# Reading an antibody interface, replacement by replacement

The surface covered by this antibody Fv was mostly helical: a hydrophobic stretch on a DUF5615 domain-containing protein, bordered by charged side chains.

Target sequence: MRQKIRFCADEHVAKAVVRGLRQRGVDVLTVLEAGMLGAPDEEHVRRARNEGRVIFTQDDDFLRLHAAGVDHRGIVYAPQQTPVSDIIRGLMLIHQVLDAEEMYGQIEFL

Starting design: VH: EVQLQQSGPELVQPGASVKISCKTSGYTYIGRLIHWVKQSHGKSLEWIGGIHSGKDYISYKQSFKDKATLTVDKSSSTAYMELNSLTSEDSAVYYCATVYGGYWGQGTLVTVSA VL: DILLTQSPAILSVSPGERVSFSCRASQSISINLHWFQQRINGSPRLLIEYASIRASGIPSRFSGSGSGTDFTLTINSVESEDIADYYCQQEELFPMTFGSGTKLEIK

Predicted starting complex, target first:
């Protein structure tokens, strides 16, 4: 059975992005809601992996973790200057087109 | 601002083919998935299919599988739809649009002459 | 295929009146229902996405509601520029489908 992508957003992701995704029926968990505020990025990646969540981030550190071989269920990266509306639309496109299996270990750049 | 620019109107003979282009400018990530929609005169909109340039995703409505061929040129951010074996029933305005209909091209009128 | 039934086919109202457009799906589509405006000779224009979210640049007089099978688009005070055809569209299941439309006329 093909599973829909579920996201995990780091603490720097704008609240408007999280709200916009939820209004559109997308499952998003924030670092704060997961009780992970202040945790190292490596721990955030491990938790997202264990929960089967794709990470959405604007933090280059997650790209470095990928390059270092850290296992994950997918990372979507947007540059810091990307407008909120473009982030939401891009994440919705990914959610529509890709499933969780297709995102495993992959990076999508917005 | 995202803009979809379609090729101009086509007047063609029955049995011919036509290839319509749809170029995306501005923020290009959204333009990676282009949907094509037919609107016959005085009728509702009908989805033809969609194509994703980066993920080898192509989907067609069953009734258009033998009529339409969707392609993309990734380097120019241009999607194409080719309609083959044209008949008068193919005369319509054809639109390209991004996912969820956020941006639409201006439409391309195809007229199949008798 | 999911059938979207729009009613009525024509709405004829006076300026300033409140109007409501109905769209009913043949099976549940959750909130994956979008509303479009199309003026004569124009391209479709997204008004409402996901049943209730107003698209960027759309005036506040437009609102949407509903979930499951029954959806409503409302214009709370119709203006002359609102003369157009209105379509609902679903993307819950492929092929995505459109309703047959409702024409808004001003008396």
């Amino acid at each position: 059975m093909r599973q829909k992508i579920r996201f995990c957003a780091d603490e720097h992701v704008a609240k408007a992005v999280v709200r916009g995704l939820r209004q559109r029926g997308v499952d998003v968990l924030t670092v704060l809601e997961a009780g992970m505020l202040g945790a190292p990025d490596e721990e955030h990646v491990r938790r997202a992996r264990n929960e089967g969540r794709v990470i959405f981030t604007q933090d280059d550190d997650f790209l470095r973790l990928h390059a270092a071989g850290v296992d994950h269920r997918g990372i979507v990266y947007a540059p810091q200057q990307t407008p909120v509306s473009d982030i939401i639309r891009g994440l919705m496109l990914i959610h529509q087109v890709l499933d969780a299996e297709e995102m495993y270990g992959q990076i999508e750049f917005l | 601002e995202v803009q979809l620019q379609q090729s101009g109107p086509e007047l063609v003979q029955p049995g011919a083919s036509v290839k319509i282009s749809c170029k995306t400018s501005g923020y290009t990530y959204i333009g990676r998935l282009i949907h094509w929609v037919k609107q016959s005169h005085g009728k509702s909109l009908e989805w033809i299919g969609g194509i994703h340039s980066g993920k080898d995703y192509i989907s067609y409505k069953q009734s258009f599988k033998d009529k339409a061929t969707l392609t993309v040129d990734k380097s120019s951010s241009t999607a194409y739809m080719e309609l083959n074996s044209l008949t008068s029933e193919d005369s319509a305005v054809y639109y390209c649009a991004t996912v969820y209909g956020g941006y639409w091209g201006q439409g391309t009128l195809v007229t199949v002459s008798a | 295929d999911i059938l979207l039934t729009q009613s009525p086919a024509i709405l004829s109202v006076s300026p300033g009146e409140r109007v409501s457009f109905s769209c009913r799906a043949s099976q549940s589509i959750s909130i994956n229902l979008h509303w479009f405006q199309q003026r004569i000779n124009g391209s479709p224009r997204l008004l409402i996405e996901y049943a209730s979210i107003r698209a960027s640049g759309i005036p506040s007089r437009f609102s949407g509601s509903g979930s499951g099978t029954d959806f409503t688009l409302t214009i709370n005070s119709v203006e002359s520029e609102d003369i157009a055809d209105y379509y609902c569209q679903q993307e819950e299941l492929f092929p995505m489908t459109f309703g047959s439309g409702t024409k808004l006329e001003i008396k």

Every structure and binding outcome here came from computation, and none was measured. Numbering runs sequentially along each chain. Antibody residues are marked heavy or light, and unmarked residues belong to the target.

At the start, the heavy chain lay across Leu93 and Val97 and reached Glu108, while the light chain gathered around Arg24. Each mutant was built on, and compared with, the best design so far.

## 1. CDR-H2 and CDR-L1

Heavy H52Y + G54P + Y57K with light S30E was predicted to be strongly advantageous. Heavy His52 had rested only on Val97, whereas the longer tyrosine also covered Leu93 and Leu98 and hydrogen-bonded to Glu108. Heavy Tyr57 had made no lasting contact, but lysine paired with Glu102 and bonded to the Val97 backbone. Heavy Pro54 grazed Glu108, and light Glu30 stayed clear. Matching both greasy and acidic neighbours probably helped, and all four replacements were carried forward.

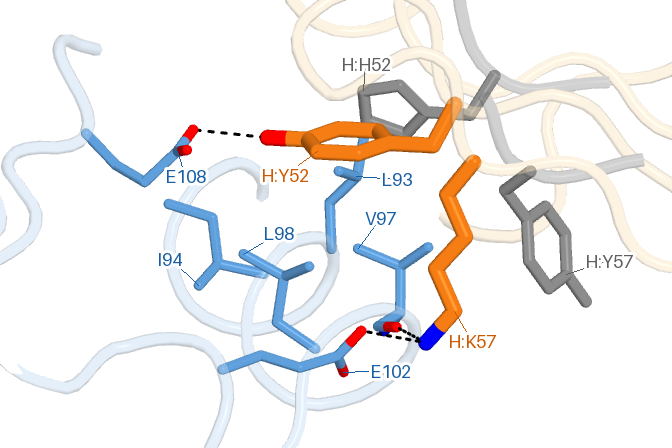
Heavy H52Y and Y57K near Val97, Leu98, Glu102 and Glu108, with old side chains gray, new ones orange and target residues blue. Dashes in these pictures mark polar contacts in a single prediction; only those that persist from model to model count as bonds in the text.

## 2. The heavy loops and CDR-L1

Heavy H35Q + Y52D + Y103G with light I31R was predicted to be severely damaging. Heavy Asp52 scarcely reached Val97, and a short acid seemed ill suited to a hydrophobic patch beside Glu108. Light Arg31 lost the isoleucine's contact with Arg24, faint contacts at heavy 35 and 103 vanished, and the antibody shifted.

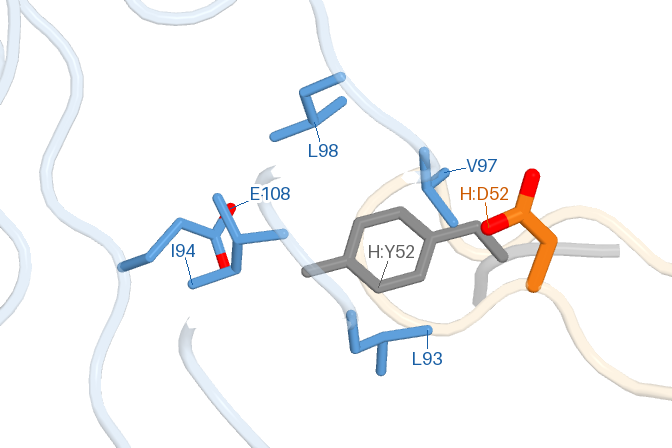
Heavy Y52D beside Leu93, Val97, Leu98 and Glu108.

## 3. CDR-H1, CDR-H2 and CDR-L2

Heavy Y29S + K57L with light Y50W + I53A was also predicted to be very damaging. No reliable binding position emerged, so new contacts could not be read. The outgoing residues had held widely separated sites: heavy Tyr29 at Gly90, heavy Lys57 at Glu102, and light Tyr50 and Ile53 at Arg24.

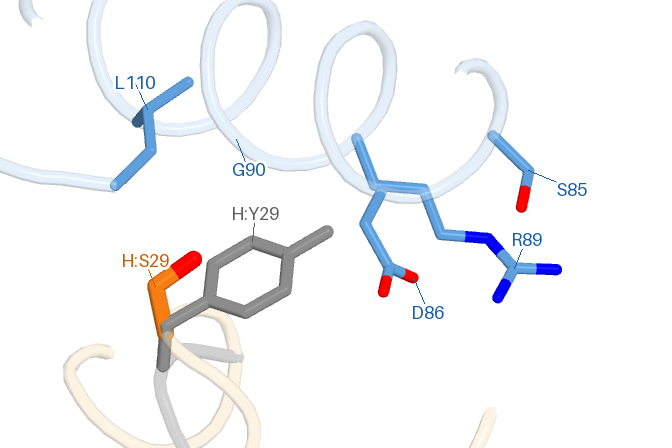
Heavy Y29S with Asp86, Arg89 and Gly90.

## 4. Two heavy tyrosines and CDR-L3

For heavy Y29R + Y52R with light E92R + L93F, the prediction was strongly damaging. Heavy Arg29 left the helix for Leu110. Heavy Arg52 kept Val97 but brought its positive charge near Arg2, while reversing the charge at light 92 removed a salt bridge to Lys4. Light Phe93 stayed out of contact. The added positive charge plausibly suited this basic edge poorly.

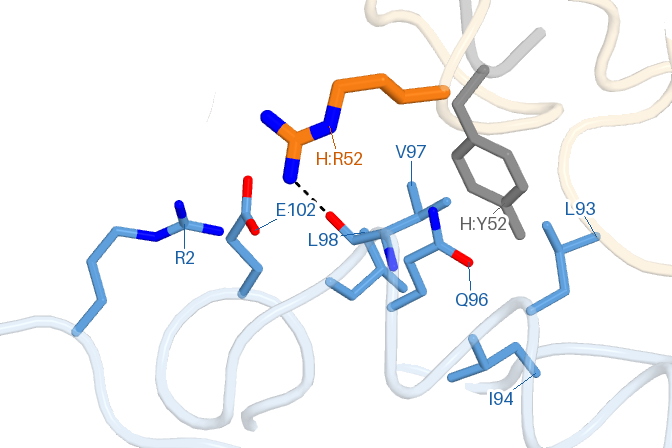
Heavy Y52R among Arg2, Val97 and Leu98.

## 5. The light chain's acids and tyrosine

Light E49I + Y50I + E91D + E92Q was predicted to be highly damaging, and its placement was uncertain. Previously, light Glu49 and Glu92 had paired with Arg24 and Lys4, light Tyr50 had lain against Arg24 and Met92, and light Glu91 had bonded to Gln96. Disturbing them together may have left this chain too little grip.

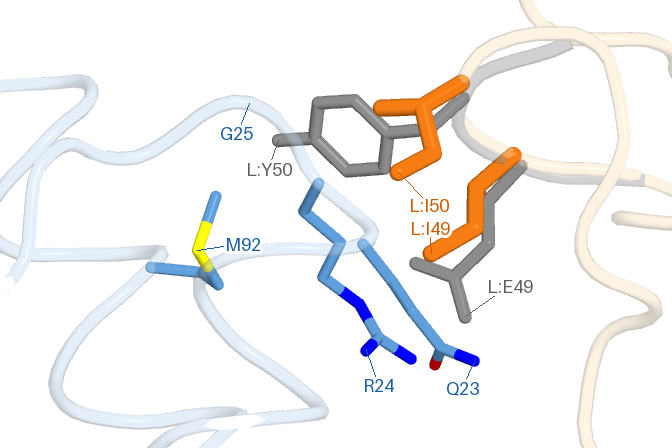
Light Y50I and E49I, overlaid on the earlier design's pose, near Arg24 and Met92.

## 6. CDR-H2 and CDR-H3

Heavy K55R + Y100L was predicted to be advantageous. Heavy Arg55 preserved the lysine's salt bridge to Glu108, and its broader end lay against Leu98 and Gln106 and bonded to the Glu102 backbone. At heavy 100, tyrosine on Met92 gave way to leucine on Leu93, a natural hydrophobic pairing. Either could have supplied the gain, and both were kept.

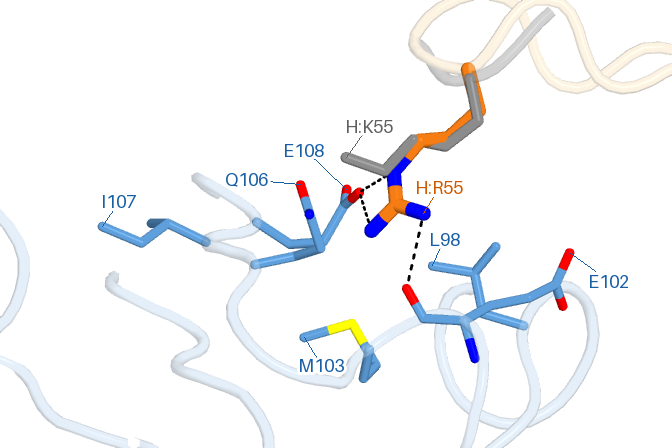
Heavy K55R with Leu98, Glu102, Gln106 and Glu108.

## 7. Small side chains on both chains

Heavy I30L + V99G with light I31V + E91T came out as advantageous in the prediction. Heavy Leu30 reached Arg89 and Leu93, which isoleucine had been missing, and heavy Gly99 just brushed Leu93. Light Val31 retained Arg24, while light Thr91 settled against Gln96, which glutamate had by then only grazed. A closer fit along the helix was the likely benefit, and this mutant became the best design so far.

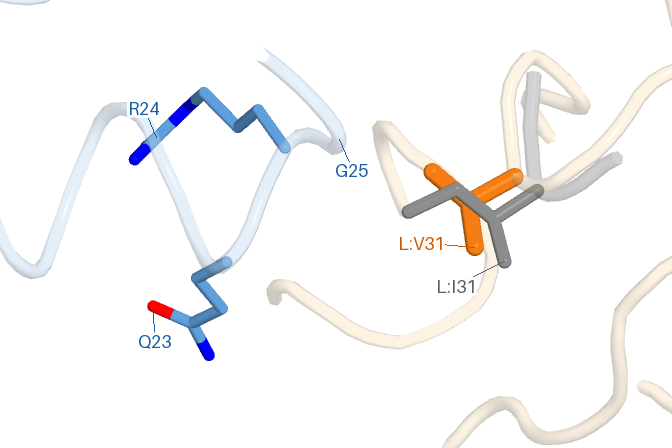
Light I31V beside Gln23, Arg24 and Gly25.

## 8. CDR-H1 and CDR-L1

Heavy Y29Q + L33I + H35T with light N32A was predicted to be damaging. Heavy Tyr29 had covered Gly90, Leu93 and Leu110, but glutamine merely skimmed Leu110. Heavy Ile33 kept the leucine's partners, and the other replacements removed only marginal contacts. Glycine leaves room on a helix for a bulky neighbour, so uncovering it was probably costly.

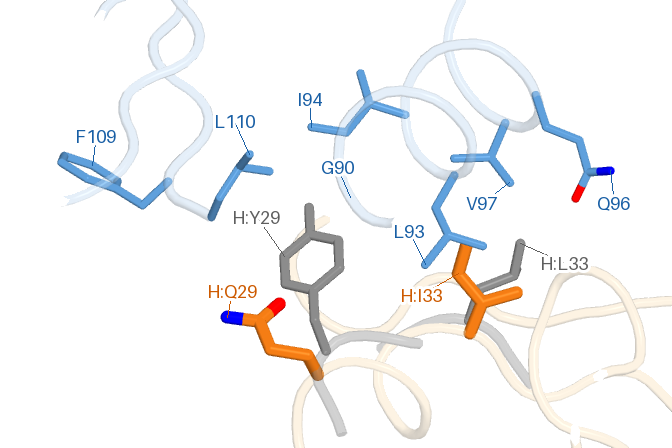
Heavy Y29Q and L33I near Gly90, Leu93, Val97 and Leu110.

## 9. Two arginines and two rings

The prediction for heavy R32G + Y52W + R55G with light Y50H was damaging. The glycines gave up heavy Arg32's bond to the Phe109 backbone and all of heavy Arg55's contacts. Heavy Trp52 packed on Leu93, Ile94 and Val97 without bonding to Glu108, while light His50 kept the tyrosine's partners. Hydrophobic packing apparently could not make up for the missing polar links.

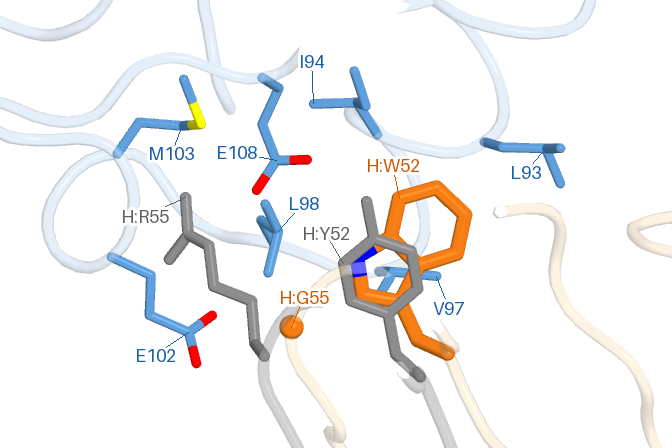
Heavy Y52W and R55G around Ile94, Val97, Glu102 and Glu108.

## 10. Charged and neighbouring positions

Heavy L33N + K57L with light E49H + T91V was predicted to be severely damaging. Heavy Leu57 touched Val97 but could not reproduce lysine's bridge to Glu102, and light His49 lost the bridge to Arg24. Heavy Asn33 let go of Val97, while light Val91 stayed on Gln96. The lost charge pairing may have contributed, though no replacement was isolated.

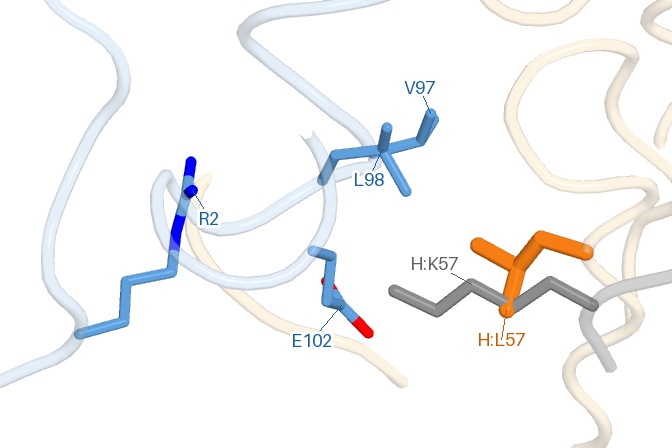
Heavy K57L with Arg2, Val97 and Glu102.

## 11. Heavy 52 and the light loops

Heavy Y52E with light E30Y + I53P + L93F was predicted to be damaging. Heavy Glu52 retained only Val97, perhaps unwelcome near the similarly charged Glu108. Light Tyr30 traded a bridge that glutamate had by now formed with Lys4 for contact with Arg24 and Gly25. Light Pro53 largely withdrew from Gln23 and Arg24, and light Phe93 found no partner.

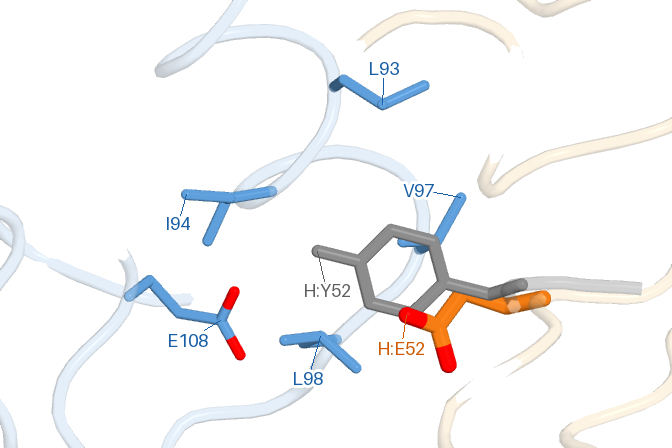
Heavy Y52E near Val97, Leu98 and Glu108.

## 12. Hydrophobic and acidic positions

Heavy Y29I + L100M with light E30D + E49Q was predicted to be tolerated, and the best design so far stood. Heavy Ile29 still covered Gly90 and Leu110, suggesting that hydrophobic bulk could stand in for a ring. Heavy Met100 stayed on Met92 and Leu93. The light replacements broke the bridges to Lys4 and Arg24, so neither appeared essential in this setting.

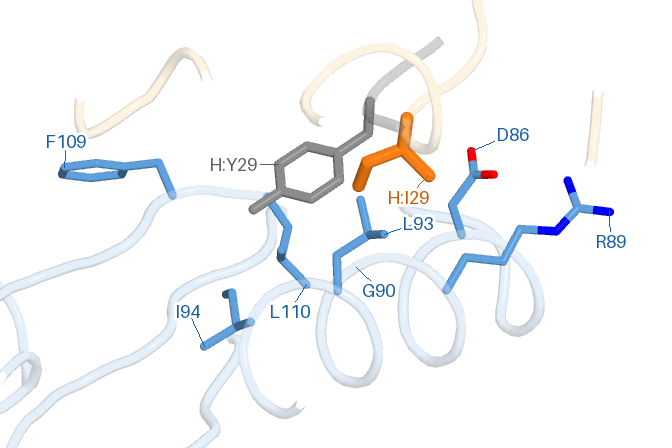
Heavy Y29I among Asp86, Arg89, Gly90 and Leu110.

## 13. CDR-L3 and the periphery

Heavy T28S with light R54S + L93E + M96W was likewise predicted to be tolerated, without being adopted. Only light 96 touched the target, with tryptophan resting on Gln96 as methionine had. Elsewhere, new hydrogen bonds to Gln96 may have offset lost packing on Leu93.

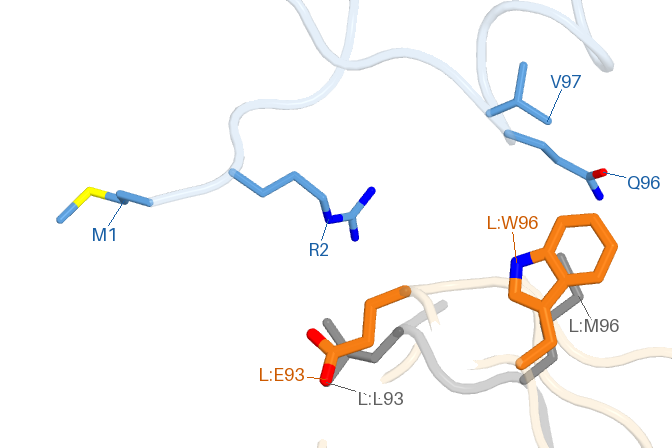
Light M96W and L93E near Arg2, Gln96 and Val97.

## 14. Heavy 52 with three light replacements

Heavy Y52Q with light N32P + I53V + L93N was predicted to be very damaging. Heavy Gln52 held Val97 but lost Leu98 and Glu108, and several CDR-H1 contacts went too. The light replacements changed little directly, with light Val53 keeping Gln23 and Arg24. Losing the tyrosine's reach was a plausible cause, although proline might also have strained CDR-L1.

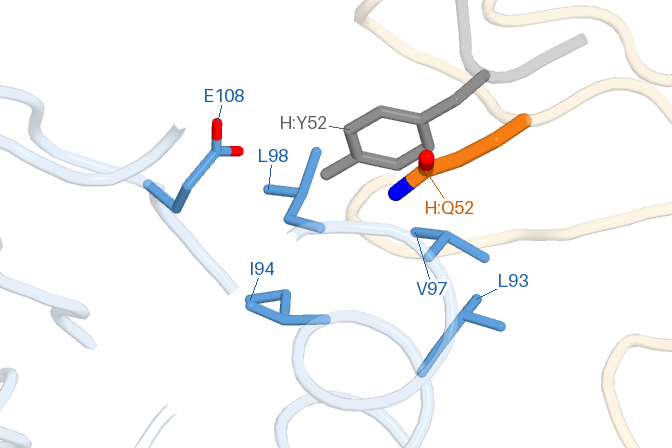
Heavy Y52Q beside Val97, Leu98 and Glu108.

## 15. Heavy 33 and light 53

Heavy L33D with light I53F was tolerated in the prediction and was not carried forward. Heavy Asp33 kept Leu93 but lost Val97, while light Phe53 preserved contact with Gln23 and Arg24. The contacts did not explain why an acid was accepted on such a greasy surface.

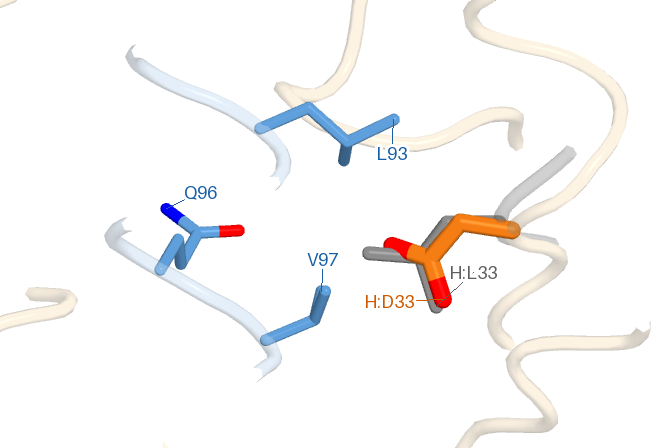
Heavy L33D with Leu93, Gln96 and Val97.

## 16. Heavy 52 and heavy 100

Heavy Y52H + L100W was predicted to be damaging. Heavy His52 kept Val97 and Leu98 but no longer bonded to Glu108. Heavy Trp100 added Gln96 to the leucine's partners, while light Thr91 lost it. The missing hydroxyl, crowding by tryptophan, or both could have been responsible.

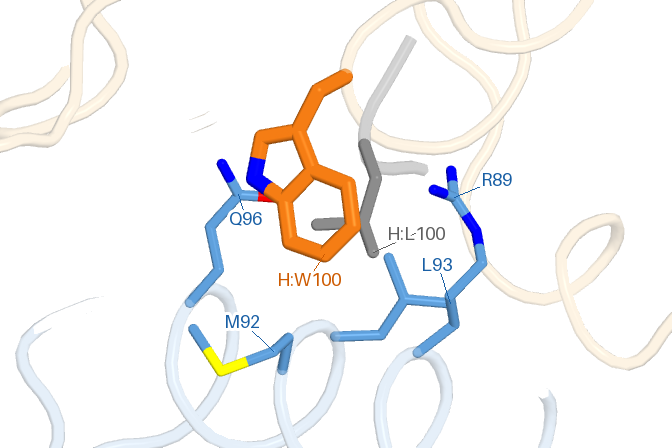
Heavy L100W against Arg89, Met92, Leu93 and Gln96.

## 17. CDR-H1, CDR-L2 and CDR-L3

Heavy Y29D + L33P with light Y50W + F94T was predicted to be strongly damaging. Heavy Asp29 lost the target altogether, and heavy Leu30 and Arg32 lost contacts as well. Heavy Pro33 and light Trp50 kept their predecessors' partners, and light Thr94 shed only a faint touch on Gln96. A loosened CDR-H1 seemed the likeliest explanation.

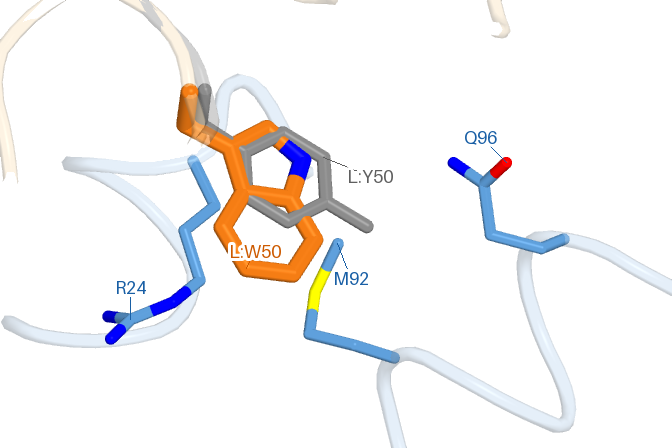
Light Y50W with Arg24, Met92 and Gln96.

## What the target wanted

The overall best design was mutant 7, predicted to bind far better than the start, with a confidently modelled interface. It carried heavy I30L + H52Y + G54P + K55R + Y57K + V99G + Y100L and light S30E + I31V + E91T.

Final design: VH: EVQLQQSGPELVQPGASVKISCKTSGYTYLGRLIHWVKQSHGKSLEWIGGIYSPRDKISYKQSFKDKATLTVDKSSSTAYMELNSLTSEDSAVYYCATGLGGYWGQGTLVTVSA VL: DILLTQSPAILSVSPGERVSFSCRASQSIEVNLHWFQQRINGSPRLLIEYASIRASGIPSRFSGSGSGTDFTLTINSVESEDIADYYCQQTELFPMTFGSGTKLEIK

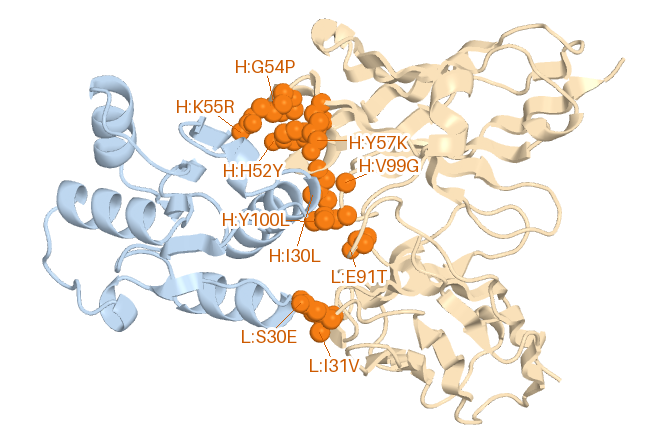
The whole final complex, with the target pale blue, the antibody pale orange and side chains that differ from the start as orange spheres.

The predictions favored hydrophobic cover along the helix from Arg89 to Val97: tyrosine or isoleucine at heavy 29, leucine at heavy 30, and leucine or methionine at heavy 100. They favored tyrosine at heavy 52, which combined packing with a hydrogen bond to Glu108. Beside it, heavy Arg55 and Lys57 answered Glu108 and Glu102.

On the light chain, they favored Tyr50 and hydrophobic residues at 31 and 53 around Arg24, Thr91 against Gln96, and Glu92 facing Lys4. The salt bridges from light 30 and 49 appeared more negotiable.

The things to avoid were polar or charged replacements at heavy 29, any departure from heavy Tyr52 or light Tyr50, and loss of the charges at heavy 55, heavy 57 or light 92. Because replacements always came in groups, these preferences remained inferences about individual positions.